Client: The target is the DUF6451 domain-containing protein from Schistosoma margrebowiei: MENVESFTYLGSIIDEQGGSDADVKARIGKASTAFLQLKNIWNSKQLSTNIKVRIFNTNVKAVLLYRAETWRTTTTTIKKVQVFINSCLRKILNIHWPDTISNSLLWERTNQLPAEEEIRKRR

The starting nanobody, numbered sequentially along its chain, is: EVQLQESGGGLVQAGGSLRLSCAASGSISGALLMGWYRQAPGKQREVVAVIFRNGGPEYVDSVKGRFTISRDNAKNTVYLQMNSLKPEDTAVYYCNVATDGGDLREEWGKGTLVTVSS

Modelled complex:
């Protein structure tokens, strides 16, 4: 019996239960790499926050949410996507411990929707 | 995959102008982000200007009104027109293109030196 745990085909990953969890994990990894590659942008003191967020949306979030309309996954897995996005946005706003803001305020300042809503709108 | 070569740098007097060119070995019409960066001696490479695939240009505050980024997709070339140059603009200037093939891929040019004398 063939046991197909995961394979990358046509830009998606299917786990053995037919869900998208492995694909979501892979997308987070790729988006993390993209975010790190663009560190010269995030570290710029001369680019406005609005420009940085626009670059994030077009170059990191696009990688993260590639084919997200096809995801069949749990709320817990979507929360991992949200945690990644929030981490990036806090770094863009230069927010570090002990300074913190709520997720709602973070999204308002960066003109972001919650990840679950953004994925839903793609369907 | 895409190779980038900058040209147009040189020595120029303060107040002068230069036009930098970044020739790409392949199509740039699909690039997500194109930009110019600079690195002064002893400093980190920093962004100067970017241009989005479907949007206009954006600049760091120190060059707004003096520099203009543009692209010519037919020639696969990105430009940086630099006017009213200051000694503080002295740096090696790098072209960068970011493309999406499922992963973000950055390609960098080799750089062109701009020296602005007082």

Consultant: Every structure and every change in binding here is a computed prediction, unconfirmed by measurement.

Client: In the binder's CDR2, F52 rests against target R54 and I55. Does the F52->W variant hold on more tightly?

Consultant: Seemingly not; its predicted grip loosens sharply, and no reliable pose emerges. The larger indole probably overfills a space that suits a phenyl ring. We keep F52.

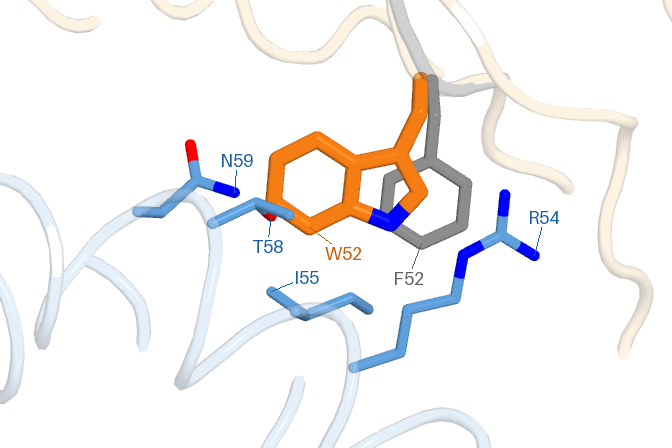
F52->W overlaid on the earlier pose near target R54 and I55, with the old side chain gray, the new one orange and target residues blue. Each close-up shows one of several predicted models, with close polar atoms joined by dashes; the discussion ignores those that don't recur across predictions.

Client: L104 in CDR3 lies against target A34, L38 and N59. Rate L104->Q as a modification.

Consultant: Very harmful, most likely. The model cannot place this binder with confidence. A flexible, polar amide is presumably a poor substitute for leucine on that largely nonpolar patch.

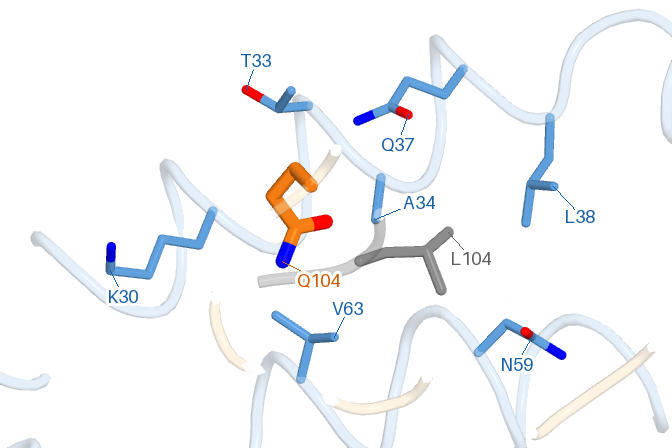
L104->Q overlaid on the earlier pose near target A34, L38 and N59.

Client: Also in CDR3, the G102 backbone hydrogen-bonds to target R27, and E106 leans on target Q37. What is the impact of G102->Y + E106->N?

Consultant: Predicted binding strength decreases, and the pose becomes uncertain. Losing glycine's flexibility or shortening the reach toward Q37 could matter, but the pair cannot tell us which.

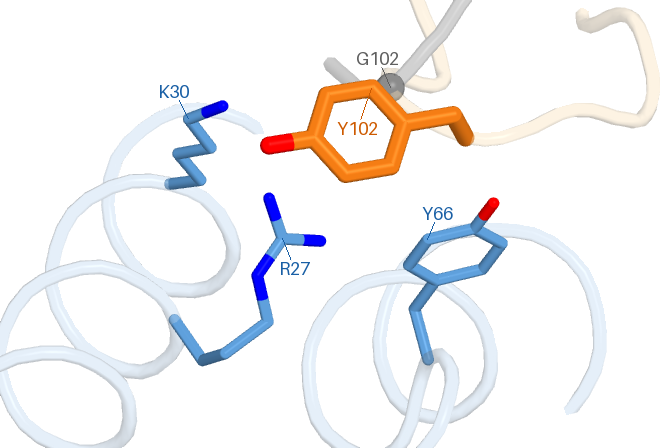
G102->Y near target R27, K30 and Y66.

Client: G56 in CDR2 only grazes target R54, while E106 sits against target Q37. Does G56->Y + E106->Q undermine what the starting design does well?

Consultant: No, it is predicted to build on it. Y56 lies against R54, and Q106 keeps the Q37 contact while adding a hydrogen bond to its backbone. Aromatic rings pair well with arginine, and an amide can donate a hydrogen bond where a carboxylate cannot. Either swap may be responsible, and both enter the working design.

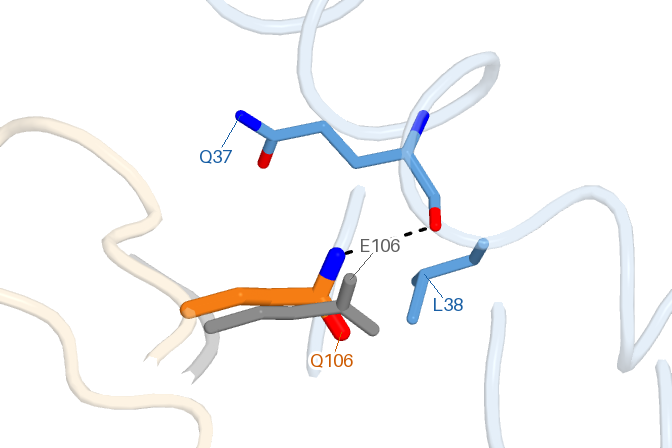
E106->Q near target Q37 and L38.

Client: In CDR2, V50 brushes target I55, and F52 covers target R54 and I55. Would V50->T + F52->R be a step backward?

Consultant: Yes, modelled binding worsens greatly, with no dependable pose. Both swaps bring polar groups toward I55, and one puts a positive charge beside R54. The damage could come from either or both.

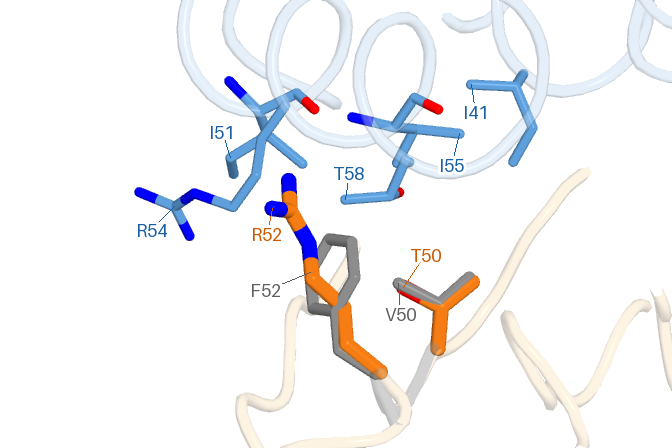
V50->T + F52->R overlaid on the earlier pose near target I41, R54 and I55.

Client: D100 in CDR3 just reaches target A62 and V63. Does the D100->L variant grip more tightly?

Consultant: Seemingly yes, by prediction. L100 settles against V63, although binder L33 loses its contact with target N59. Leucine probably suits these nonpolar helix residues better than a charge that prefers water. L100 joins the working design.

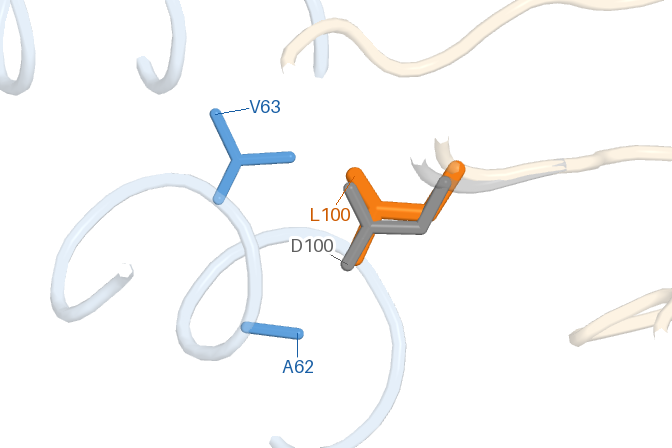
D100->L near target A62 and V63.

Client: Y59 in CDR2 skims target L47 and I51. How do you rate Y59->R?

Consultant: Neutral, most likely. R59 still skims L47, while framework residues Y37 and V47 lose contact with target I41. The position seems too peripheral to matter much, and Y59 stays.

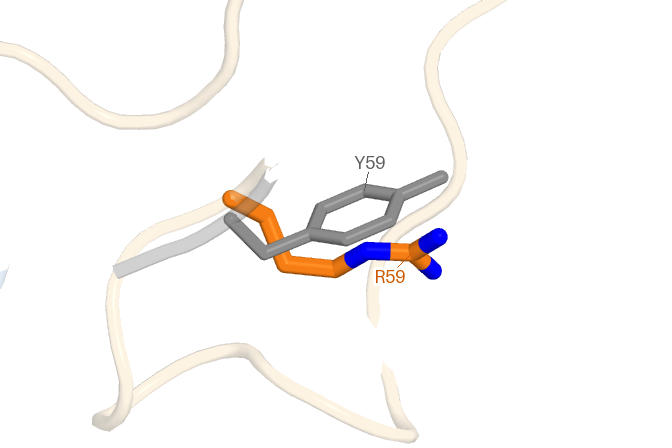
Y59->R, with no target residue near enough to draw.

Client: Back to binder L104, against target A34, L38 and N59. What does L104->H do to binding strength?

Consultant: It is predicted to be essentially unaffected. H104 keeps only the A34 contact, while binder L33 regains target N59. A flat ring may fill this spot more acceptably than glutamine does, so polarity alone cannot explain that earlier result. We keep leucine.

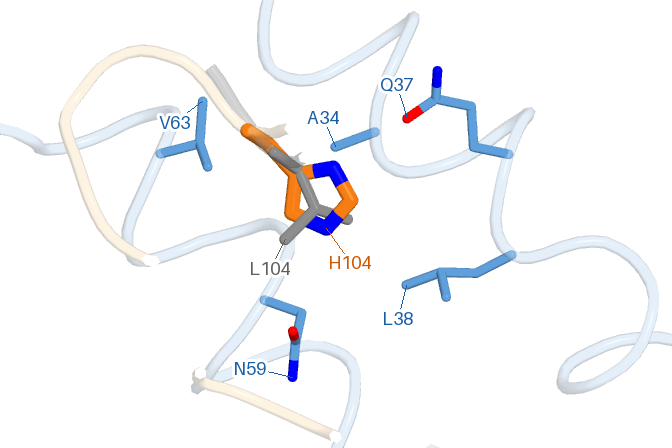
L104->H near target A34, L38 and N59.

Client: In CDR2, Y56 lies against target R54, and E58 against target I51. Does Y56->V + E58->D undermine the working design?

Consultant: Yes, the prediction says it does. V56 hardly reaches R54, D58 still meets I51, and binder Q106 no longer rests on target Q37. Losing the ring against arginine is a plausible cause, though the shorter acid may contribute.

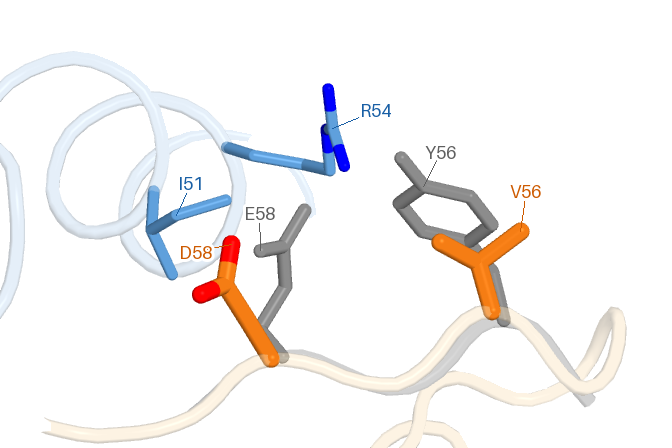
Y56->V + E58->D near target I51 and R54.

Client: D103 in CDR3 touches target K30 and forms a salt bridge with it. Would D103->S be a step backward?

Consultant: No, more like standing still, as modelled. S103 touches K30 without the salt bridge. That suggests the charge pair contributes little overall, as is common where water competes for the charges. The working design is unchanged.

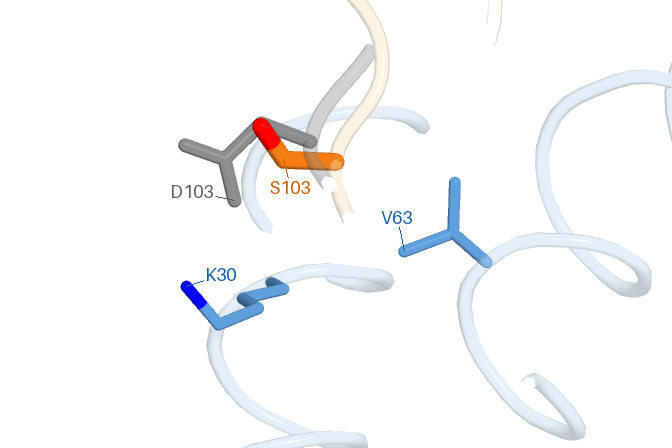
D103->S near target K30 and V63.

Client: A98 in CDR3 has a glancing contact with target N59. Does the A98->E variant hold on more tightly?

Consultant: Seemingly not; the expected grip is far looser, and no trustworthy pose is found. A longer, charged side chain may have neither room nor a charge partner near target L38 and N59.

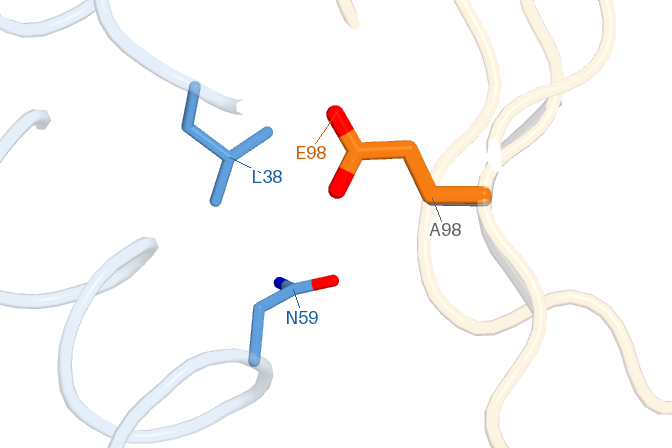
A98->E overlaid on the earlier pose near target L38 and N59.

Client: Binder V50 lightly touches target I41 and I55. Rate V50->A.

Consultant: Strongly harmful, most likely, and the model no longer settles on a pose. Such light contacts hardly explain so large a loss. Valine may fill a hydrophobic gap or support neighboring binder side chains.

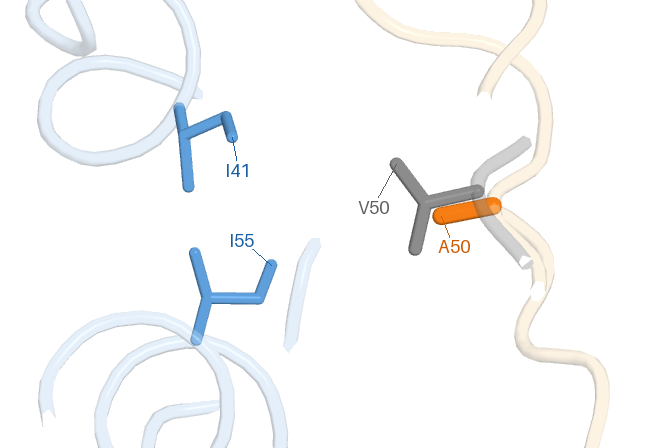
V50->A near target I41 and I55.

Client: Binder D103 still has its salt bridge to target K30. What is the impact of D103->G?

Consultant: Predicted binding strength increases. G103 gives up K30 and only grazes target V63, but binder L104 gains a backbone hydrogen bond to target Q37, while Q106 stops resting on that residue. Since serine brings no gain, glycine's backbone freedom may be what lets the loop settle better. G103 enters the working design.

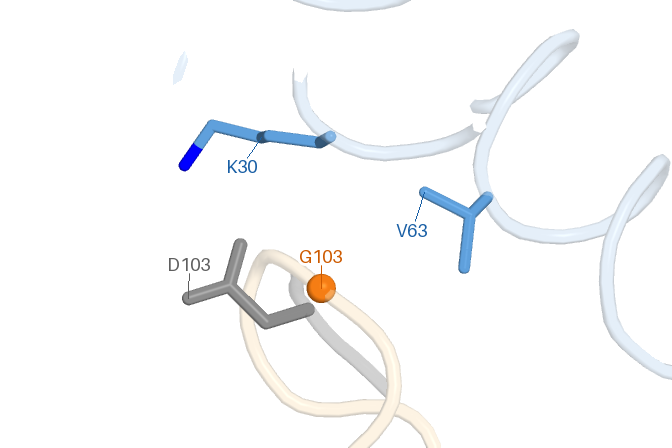
D103->G near target K30 and V63.

Client: Binder G102 now brushes target K30 and V63, and G103 brushes V63. Does G102->L + G103->D undermine that arrangement?

Consultant: Yes, severely, by prediction. L102 makes a backbone hydrogen bond to target R27, D103 touches K30, and binder L33 and Q106 recover their packing. However, L104 loses its hydrogen bond to target Q37, and binder Y37 and V47 lose target I41. Restoring aspartate probably undoes the last gain, and removing both glycines may strain the loop further.

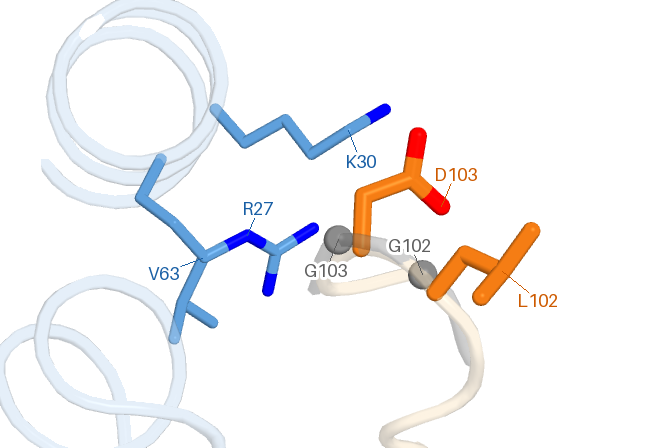
G102->L + G103->D near target R27, K30 and V63.

Client: Binder A98 is still in faint contact with target N59. Would A98->L be a step backward?

Consultant: Yes, computed binding worsens greatly. L98 reaches target L38, but the pose shifts. Binder L100 picks up target L10 and Q106 rests on target Q37 again, while L33 loses target I55 and L104 loses target L38 and N59. With glutamate also faring badly, size looks like the problem at position 98.

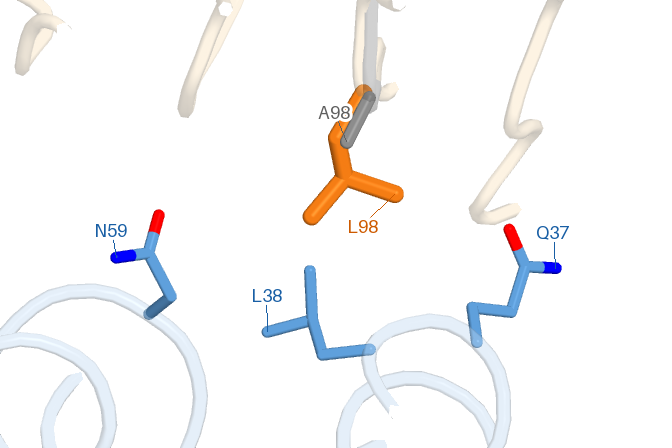
A98->L near target Q37, L38 and N59, with the old binder overlaid on the new pose.

Client: Binder G103 only skims target V63. Does the G103->E variant hold on more tightly?

Consultant: Seemingly not; its modelled grip loosens. E103 touches target K30, but binder L104 loses its backbone hydrogen bond to target Q37. Again, loop shape appears to be worth more than an acid beside that lysine.

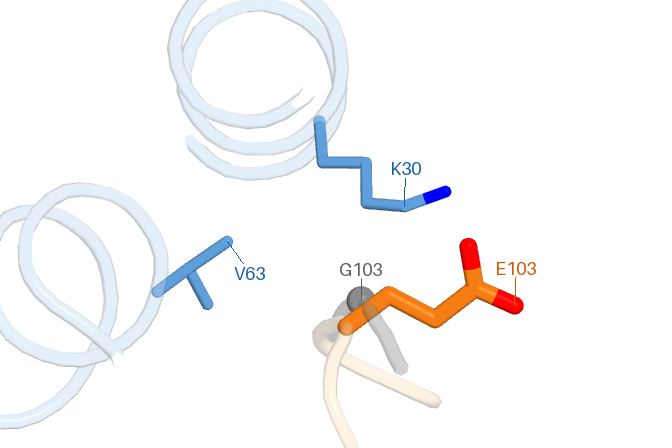
G103->E near target K30 and V63.

Client: Binder L104 now has that hydrogen bond to target Q37, along with its contacts to A34, L38 and N59. Rate L104->Q in this setting.

Consultant: Very harmful again, most likely, with no convincing pose. The swaps adopted since the start apparently cannot make up for putting glutamine on this patch.

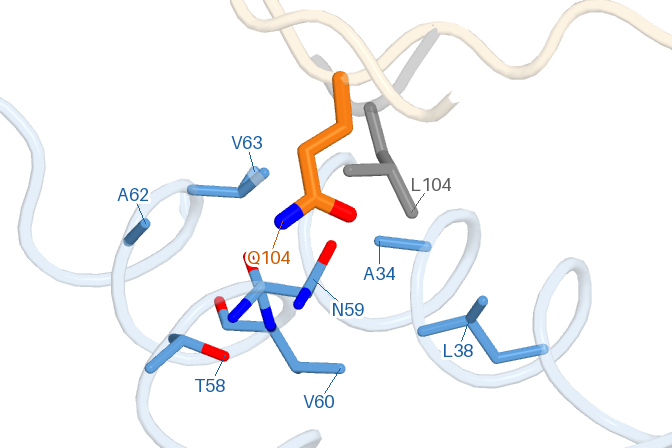
L104->Q overlaid on the earlier pose near target A34, L38 and N59.

Client: Binder G102 lightly touches target K30 and V63. What is the impact of G102->W?

Consultant: Binding strength is predicted to stay about the same. W102 makes a backbone hydrogen bond to target R27, with no evident packing from its ring. Bulk alone therefore seems tolerable here, at least beside G103, so the earlier paired losses cannot simply be blamed on size at 102. We keep glycine.

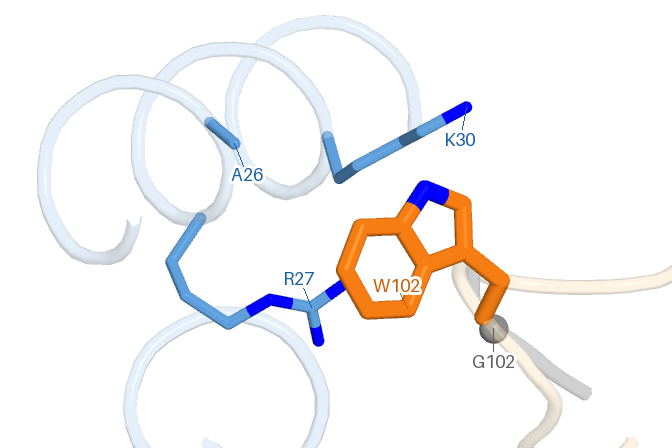
G102->W near target A26, R27 and K30.

Client: Which design comes out best overall?

Consultant: The one carrying G56->Y + D100->L + D103->G + E106->Q. It is predicted to bind far better than the start, with a confidently modelled interface. Its sequence is: EVQLQESGGGLVQAGGSLRLSCAASGSISGALLMGWYRQAPGKQREVVAVIFRNGYPEYVDSVKGRFTISRDNAKNTVYLQMNSLKPEDTAVYYCNVATLGGGLRQEWGKGTLVTVSS

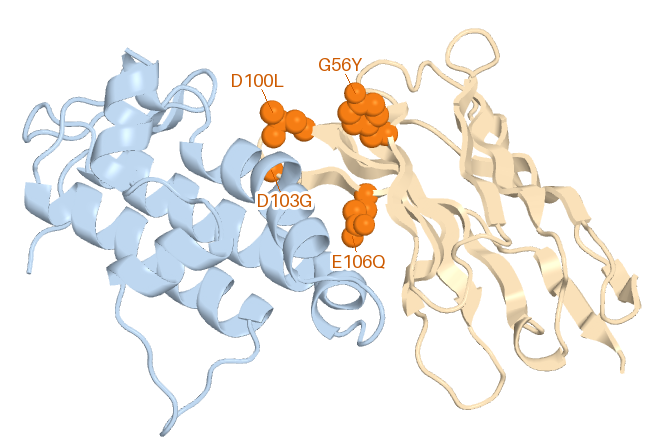
The final complex, with the target pale blue, the binder pale orange and the side chains that differ from the start as orange spheres.

Client: What does this target want from a binder?

Consultant: The predictions favor closely fitted nonpolar side chains against its helices. That means binder F52 on target R54 and I55, L100 on target V63 and Y66, and L104 on target A34, L38 and N59, where histidine is also tolerated. They favor valine at binder 50, a small residue at 98 and glycine at 103. Y56 and Q106 help as a pair, though in the final model only Q106 makes a clear contact, hydrogen-bonding to the backbone of target Q37.

Around these, binder L32 and L33 meet target N59 and I55, and binder E58 forms a salt bridge with target R54. The framework contributes too: Y37, R45, V47 and V60 span target N40, I41, Q46 and L47, while D61 and S62 hydrogen-bond to target Q46. These residues are never swapped alone, so their individual worth is unknown.

The predictions argue against enlarging binder 52 or 98, shrinking 50, placing glutamine at 104, or giving up glycine at 103 to put an acid beside target K30.